A protein surface that mixes positive charges with nonpolar side chains sets a binder two tasks at once: to cover the hydrocarbon, and to leave each charged or polar group either a partner or access to water. The site considered here, on the bacterial large ribosomal subunit protein bL17, posed that problem. An arginine-bearing loop led into a helix displaying alanines, leucines and a tyrosine, with threonines and a lysine nearby.

The target sequence was: MARSRLRRVSGARKALLRSLVTALFQYGRITTTESKAKELRHVADKMISLAKRGDLHARRQAEAFIMDKAVTKKLFDETAKKYTERNGGYTRVLKLEARLGDNAPQAIIELVD

The starting binder, a nanobody, was: QVQLQESGGGLVQPGGSLRLSCAASGFTIGDATMSWVRQAPGEGREWVSTILANGIPGYYADSVKGRFTIARDNVKNTLYLLMDSLKSDDTAVYYCARVDEDTLDLDYWGQGTQVTVSS

Co-folded model of the target and the binder:
Amino acid sequence: MARSRLRRVSGARKALLRSLVTALFQYGRITTTESKAKELRHVADKMISLAKRGDLHARRQAEAFIMDKAVTKKLFDETAKKYTERNGGYTRVLKLEARLGDNAPQAIIELVD
Amino acid sequence: QVQLQESGGGLVQPGGSLRLSCAASGFTIGDATMSWVRQAPGEGREWVSTILANGIPGYYADSVKGRFTIARDNVKNTLYLLMDSLKSDDTAVYYCARVDEDTLDLDYWGQGTQVTVSS
Repeated sequence: MARSRLRRVSGARKALLRSLVTALFQYGRITTTESKAKELRHVADKMISLAKRGDLHARRQAEAFIMDKAVTKKLFDETAKKYTERNGGYTRVLKLEARLGDNAPQAIIELVD
Repeated sequence: QVQLQESGGGLVQPGGSLRLSCAASGFTIGDATMSWVRQAPGEGREWVSTILANGIPGYYADSVKGRFTIARDNVKNTLYLLMDSLKSDDTAVYYCARVDEDTLDLDYWGQGTQVTVSS
């Protein structure tokens, strides 16, 4: 009984998603499950769209989600400039073989050059 | 059979330090995404820190950023939370948990270890 109540943690899922998105922009690519990589694509596209706008409101929205201010700065000042001529499709998902031991389908999500 | 056992809690003065340990069995901790969560008396559970697979440095709640460090030792199959500059607000039972990477739910938990920061 008590242990089942401990499985629900306020804000934990969102914090995990924010962590994955922060890592994606910090390192340019990450490995996770295929399902999560597909979800991250939508969030990452939104963050890049904010950075392409570049105004103060957009920067504040991105800083509220991305867990590292330096990563947000890089996103706005460097990363988004790569996508001036592109409208969407800023990430690519590459499927991998299932991870040994747990068999969850794995994928790489990376920023498009 | 997945099991997690926390240890290293105790009574410490404000400004003090502790290292929490979480021994894992039934899975390889280096391949997993792991979290620390805490529950203060009379309060809900609060996310503290997460370490992703792939050697990426950990991420932290704003309330602990700069004071806490999450780490793991893949040889000992053990997760750590290094806590510095402890405050009375850090008093809680601390749990390590494994993340289900498909759902982002915390699917396995330990019994918890009590940390008390008392002036």

All structures and binding effects described here were predicted by computation, and none was measured. Residues are numbered sequentially along each chain, without an antibody numbering scheme. Each candidate was made from the template, the best design up to that point, by substitutions in the binding loops CDR1, CDR2 and CDR3.

For the first candidate, with serine in place of Asp31, valine in place of Ala53 and glycine in place of Tyr59, the predicted verdict was much poorer binding. In the template, Tyr59 of CDR2 lay against Ser19, Thr22 and Ala23 of the target helix and hydrogen-bonded to its Gln26. Binder Asp31 made a hydrogen bond involving backbone with target Arg99, while Ala53 had no steady partner. The candidate could not be placed reliably on the target. Loss of the tyrosine ring was a plausible cause, although the substitutions were not separated.

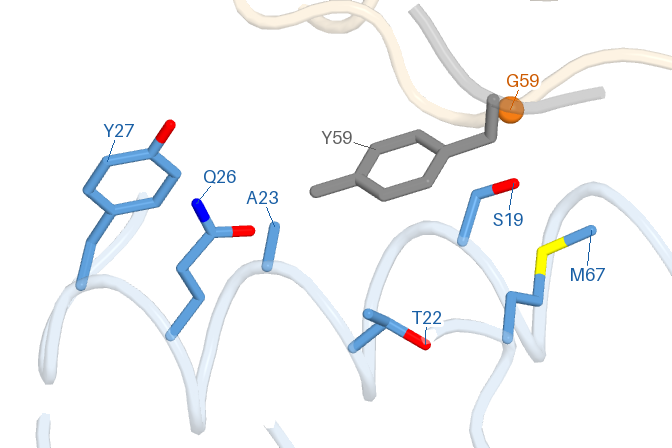
Glycine in place of binder Tyr59, near target Ser19, Thr22, Ala23 and Gln26, with the old side chain gray, the new residue orange and the target residues blue. These views use one predicted model apiece and draw its polar contacts as dashes; a bond that most other predictions lack is treated as absent in the text.

According to the structural model, tyrosine in place of Glu101 decreased binding. This CDR3 glutamate had formed a salt bridge with target Arg99. The tyrosine rested on target Thr33 instead, and the hydrogen bond from binder Asn54 to the backbone of target Thr31 disappeared. The ring's new contact apparently did not repay the lost polar interactions.

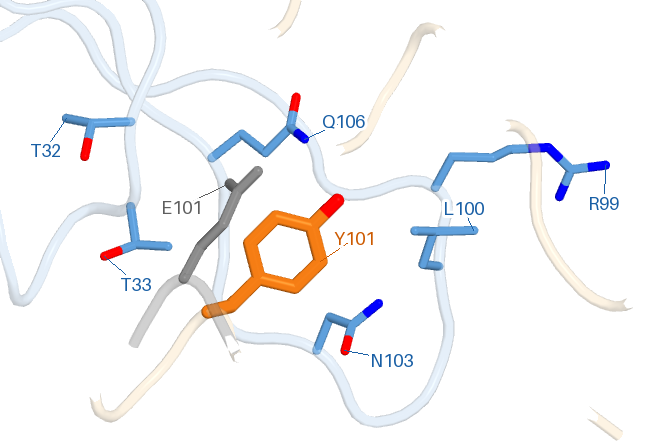
Tyrosine in place of binder Glu101, with target Thr32, Thr33 and Arg99.

The binder was next given glutamate in place of Tyr59 and glycine in place of Asp107, and its predicted grip loosened greatly. No dependable bound arrangement emerged. Glutamate offered a short, charged side chain where a broad ring had covered the target helix. Binder Asp107 had no lasting contact with the target, but glycine there may also have made CDR3 more flexible.

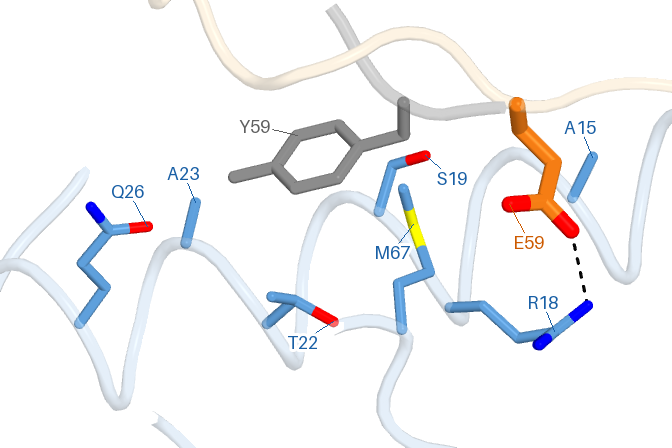
Glutamate in place of binder Tyr59, with target Ser19, Thr22, Ala23 and Gln26.

Against the target, the candidate with glutamine in place of Asn54, arginine in place of Glu101 and tyrosine in place of Leu104 was predicted to perform far worse than the template. Its position on the target was uncertain, so only the former contacts offered clues. Binder Leu104 had nestled among target Arg13, Leu16, Leu17 and Lys36, where tyrosine may have been too bulky. Arginine reversed the charge that had paired with target Arg99, and glutamine lengthened the side chain that had reached target Thr31.

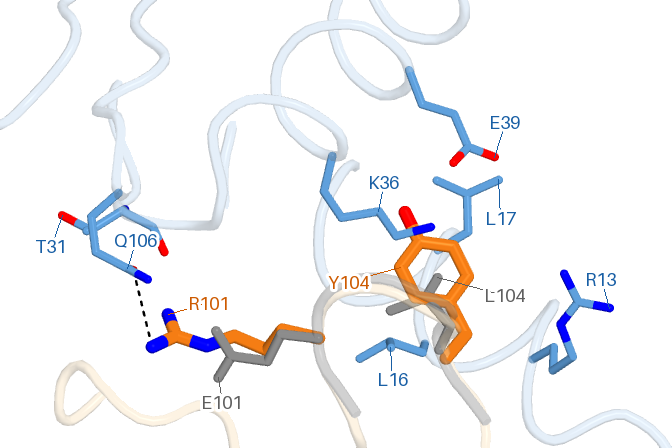
Tyrosine in place of binder Leu104 and arginine in place of Glu101, with target Arg13, Leu16, Leu17 and Lys36.

With phenylalanine in place of Ser35, glutamine in place of Tyr59 and glycine in place of Thr103, computed binding fell short of the template's. The phenylalanine, in CDR1, reached target Ala12 and Leu16, where serine had only grazed Leu16. Glutamine met target Ser19 and Met67 but gave up Thr22, Ala23 and Gln26, and a hydrogen bond to target Arg13 went with Thr103. Binder Thr50 and Leu104 also lost hold of target Leu16, suggesting that the new ring displaced existing packing.

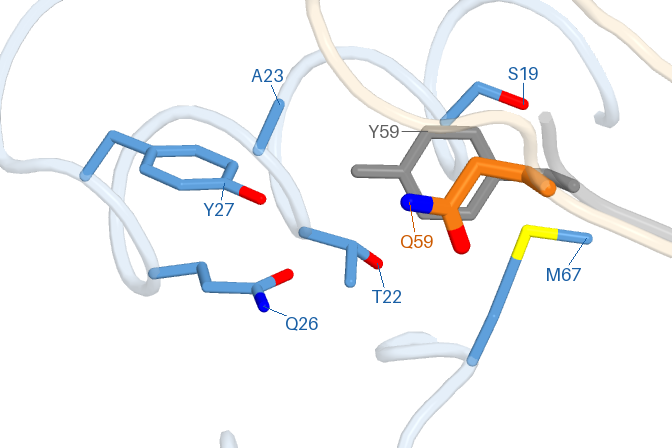
Glutamine in place of binder Tyr59, with target Ser19, Thr22, Gln26 and Met67.

The binder bearing leucine in place of Gly55, isoleucine in place of Glu101 and methionine in place of Leu104 was predicted to stick better than the template. Leu55 gave CDR2 a new contact with the ring of target Tyr27. Ile101 exchanged the salt bridge for packing against target Leu16 and Lys36, and Met104 kept the neighbours that leucine had had. Elsewhere, binder Trp47 gained a main-chain hydrogen bond with target Ser10, while binder Asn54 and Ile56 lost their contacts. Added nonpolar coverage probably outweighed the losses, though no single substitution could be credited. This candidate became the template.

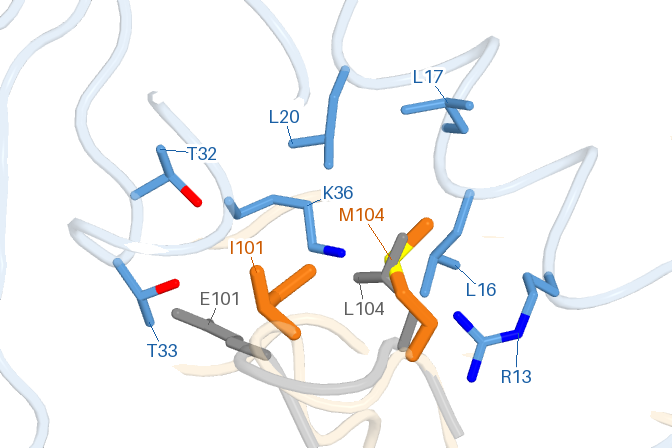
Methionine in place of binder Leu104 and isoleucine in place of Glu101, with target Arg13, Leu16, Leu17 and Lys36.

For phenylalanine in place of Leu52, lysine in place of Arg98 and glycine in place of Asp105, the computed verdict was much weaker binding, and no convincing complex was found. Binder Leu52 had fitted against target Ser19 and Leu20, where a rigid ring may have lacked room. Glycine removed a salt bridge with target Arg13, and lysine preserved a positive charge at a position close to target Arg3.

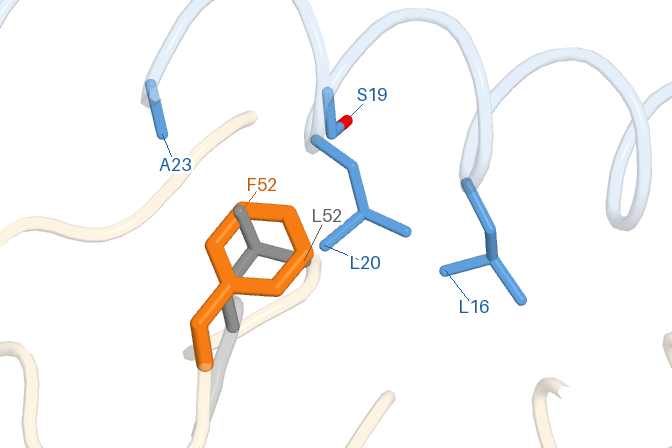
Phenylalanine in place of binder Leu52, with target Leu16, Ser19, Leu20 and Ala23.

In the structural model, arginine in place of Ile56 together with tyrosine in place of Leu106 increased binding. The CDR3 leucine had touched only target Val9. Tyrosine spread across target Leu6, Val9 and Ala12, and its backbone hydrogen-bonded to that of target Ser4. Binder Arg56 merely brushed target Tyr27, and binder Asp102 lost its hydrogen bond to target Thr33. The contacts pointed to broader coverage of the target loop as the likelier benefit, but neither substitution was tested alone. Both passed into the template.

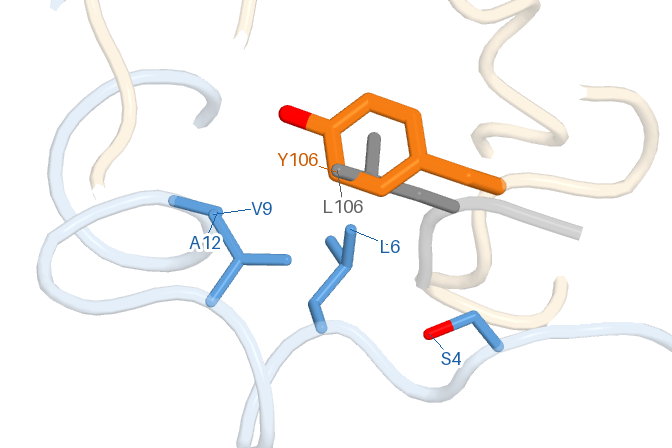
Tyrosine in place of binder Leu106, with target Ser4, Leu6, Val9 and Ala12.

The binder was then altered with tryptophan in place of Val99 and leucine in place of Thr103, which greatly loosened its predicted grip. In the template these CDR3 residues only skimmed target Leu16 and Arg3, respectively. With both enlarged, the binder had no well-defined position on the target. A light contact need not imply spare room, and the larger side chains may have disturbed the loop.

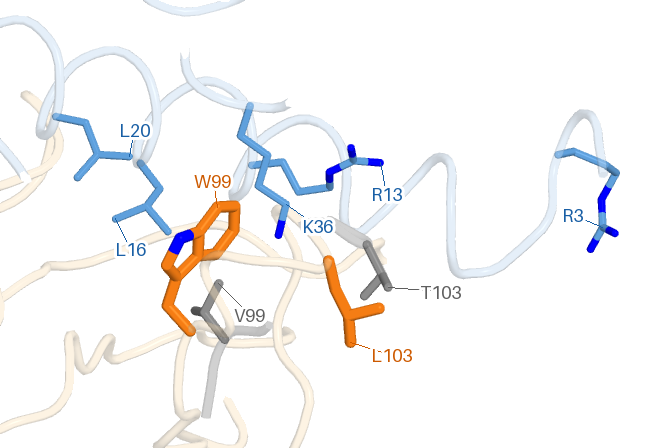
Tryptophan in place of binder Val99 and leucine in place of Thr103, with target Arg3, Arg13 and Leu16.

Against the target, the candidate with histidine in place of Leu52 and phenylalanine in place of Leu55 performed worse than the template in the prediction. Histidine retained the packing on target Ser19 and Leu20 and added a hydrogen bond to Ser19, while phenylalanine reached target Ile30 as well as Tyr27. These gains did not explain the decline. One possible cost was the removal of water from the polar histidine ring.

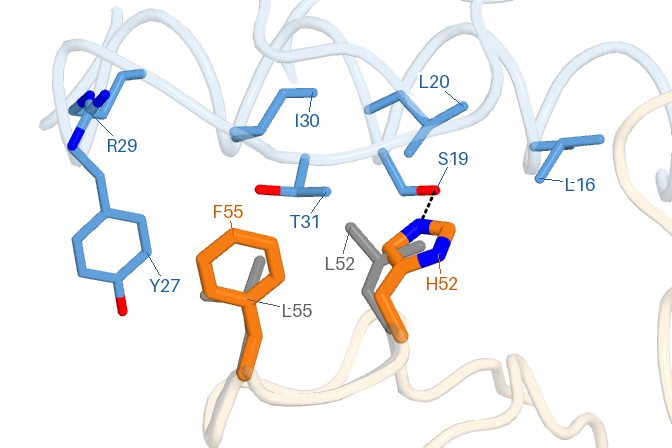
Histidine in place of binder Leu52 and phenylalanine in place of Leu55, with target Ser19, Leu20, Tyr27 and Ile30.

With valine in place of Leu55, glutamate in place of Asp100 and tryptophan in place of Asp105, modelled binding fell far below the template's. The shorter valine no longer reached target Tyr27, and the salt bridge from binder position 100 moved from target Arg3 to Arg99. Tryptophan added target Ser4 and Val9 to existing contacts with Arg3 and Arg5. Wider contact with that end of the target thus did not rescue the combination.

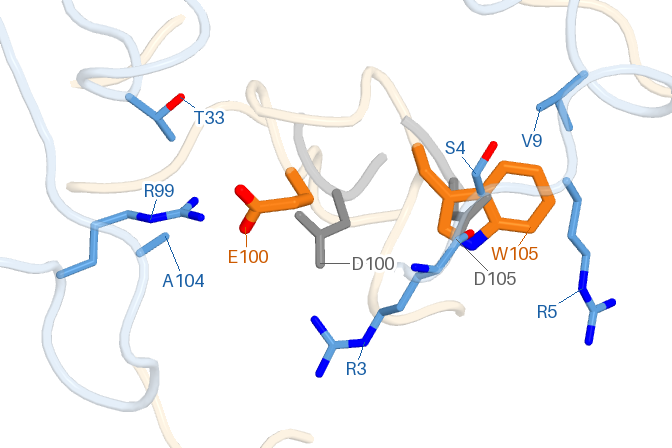
Tryptophan in place of binder Asp105 and glutamate in place of Asp100, with target Arg3, Arg5, Val9 and Arg99.

The binder bearing only leucine in place of Tyr59 was predicted to stick far less well than the template. Tyrosine had spanned target Ser19, Thr22 and Met67, whereas leucine held only Ser19, and binder Trp47 also parted from target Met67. This isolated substitution suggested that nonpolar character was insufficient here, and that the site favored the reach and flat face of tyrosine. The earlier glycine, glutamate and glutamine candidates were consistent with that reading.

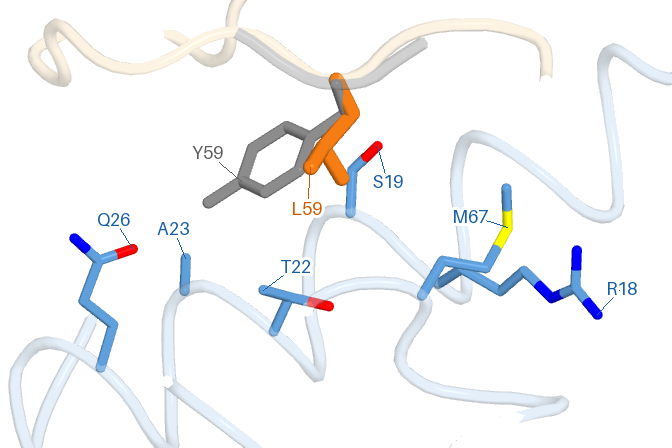
Leucine in place of binder Tyr59, with target Ser19, Thr22 and Met67.

For leucine in place of Met104, a return to the starting residue, the predicted verdict was improved binding. Leucine gave up packing and a main-chain hydrogen bond with target Leu6, but regained Leu17 while keeping Arg13, Leu16 and Lys36. Around it, binder Thr50 recovered target Leu16, binder Ile101 shifted from target Leu16 to Leu20, and binder Asp102 again hydrogen-bonded to target Thr33. The branched, less flexible side chain seemed to seat CDR3 better, so the earlier gain may have come despite methionine. Leucine was carried into the template.

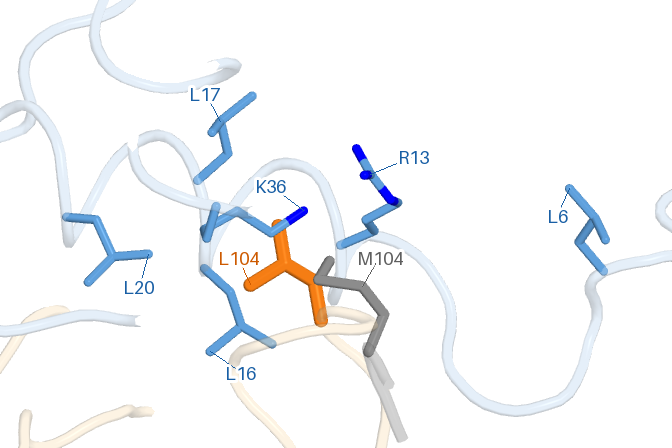
Leucine in place of binder Met104, with target Leu6, Arg13, Leu16, Leu17 and Lys36.

According to the model, glycine in place of both Ser35 and Tyr59, with asparagine in place of Val99, sharply decreased binding. The complex could not be modelled with confidence. The candidate lacked the ring that had covered target Ser19, Thr22 and Met67, and put a polar amide where valine had met target Leu16. Either change, or the loss of the serine beside that same leucine, could have contributed.

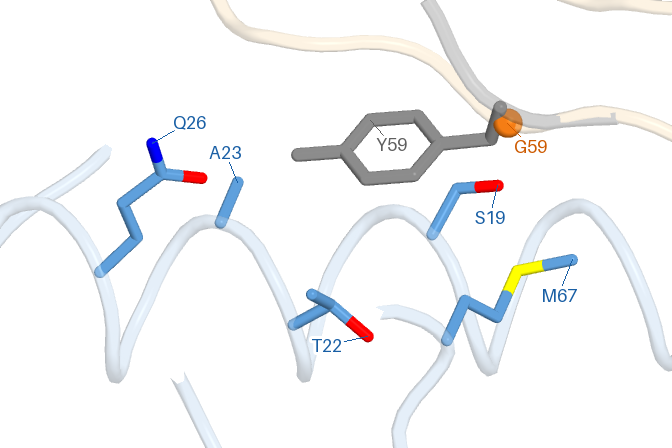
Glycine in place of binder Tyr59, overlaid on the template's pose, with target Ser19, Thr22 and Met67.

The binder was altered with alanine in place of Leu55, serine in place of Thr103 and phenylalanine in place of Asp105, and its computed grip loosened. Alanine, like valine before it, fell short of target Tyr27. Serine remained at the fringe of target Arg13, and phenylalanine found no stable partner. Binder Tyr59 regained its hydrogen bond to target Gln26, but binder Trp47 lost its backbone bond to target Ser10. The uncovered target tyrosine was a reasonable, though unproven, explanation.

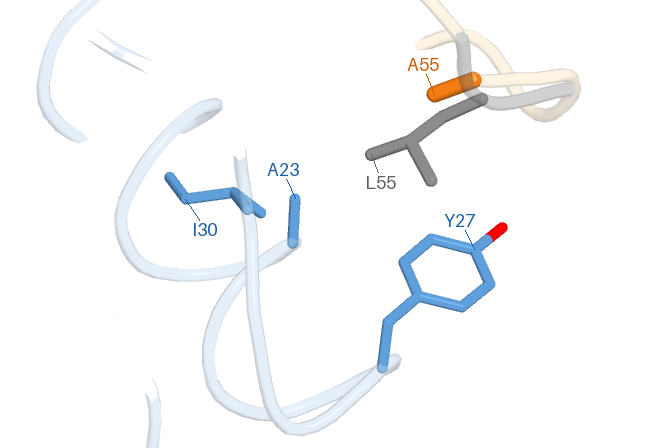
Alanine in place of binder Leu55, with target Ala23, Tyr27 and Ile30.

Against the target, the candidate with alanine in place of Ser35 was predicted to perform far worse than the template. Serine had made only glancing contact with target Leu16, and losing it hardly accounted for so large an effect. However, framework Trp47 of the binder lost both its backbone bond to target Ser10 and its packing on Ala12, even as binder Tyr59 gained a bond to target Gln26. The serine hydroxyl may have helped to organize the binding face from within.

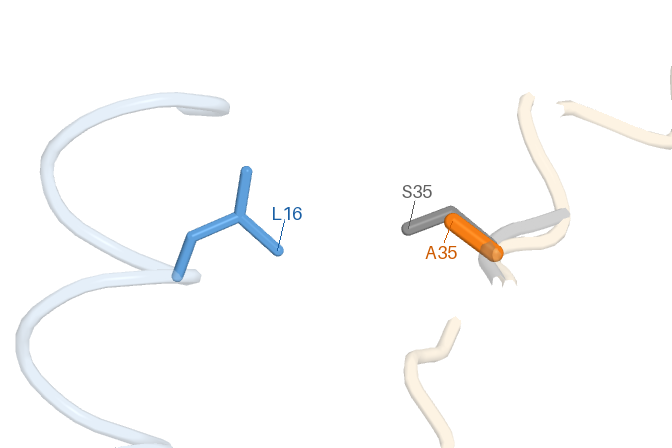
Alanine in place of binder Ser35, with target Leu16.

The best design overall was therefore the template with Leu104 restored. It carried leucine in place of Gly55, arginine in place of Ile56, isoleucine in place of Glu101 and tyrosine in place of Leu106. Its interface was modelled with confidence, and its predicted binding was far better than that of the starting nanobody.

Its sequence was: QVQLQESGGGLVQPGGSLRLSCAASGFTIGDATMSWVRQAPGEGREWVSTILANLRPGYYADSVKGRFTIARDNVKNTLYLLMDSLKSDDTAVYYCARVDIDTLDYDYWGQGTQVTVSS

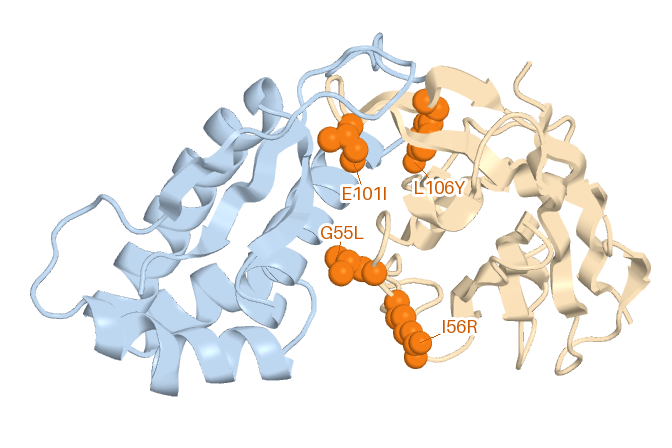
The whole final complex, with the target pale blue, the binder pale orange and the side chains that differ from the start shown as orange spheres.

The predictions favored a binder that covered the target helix with closely fitted, largely nonpolar side chains. The clearest preferences were for tyrosine at binder position 59, over target Ser19, Thr22 and Met67, and leucine at 104, among target Arg13, Leu16, Leu17 and Lys36. Serine was also preferred at binder position 35, despite its slight contact. Combined substitutions gave less direct support for binder Leu55 against target Tyr27, Ile101 against target Leu20 and Lys36, and Tyr106 against target Val9 and Ala12. Binder Thr50, Leu52 and Val99 added to the helix contact, Asp102 bonded to target Thr33, and framework Val37, Arg45, Trp47 and Trp109 held the target around Val9 and Ser10.

The predictions disfavored every replacement tried for binder Tyr59, as well as tyrosine at 101 and combinations that shortened Leu55 or put rings at 52, 99, 104 or 105. Greater bulk or an extra hydrogen bond was no assurance of better predicted binding, and the favored designs extended their nonpolar coverage while keeping the central packing on the helix.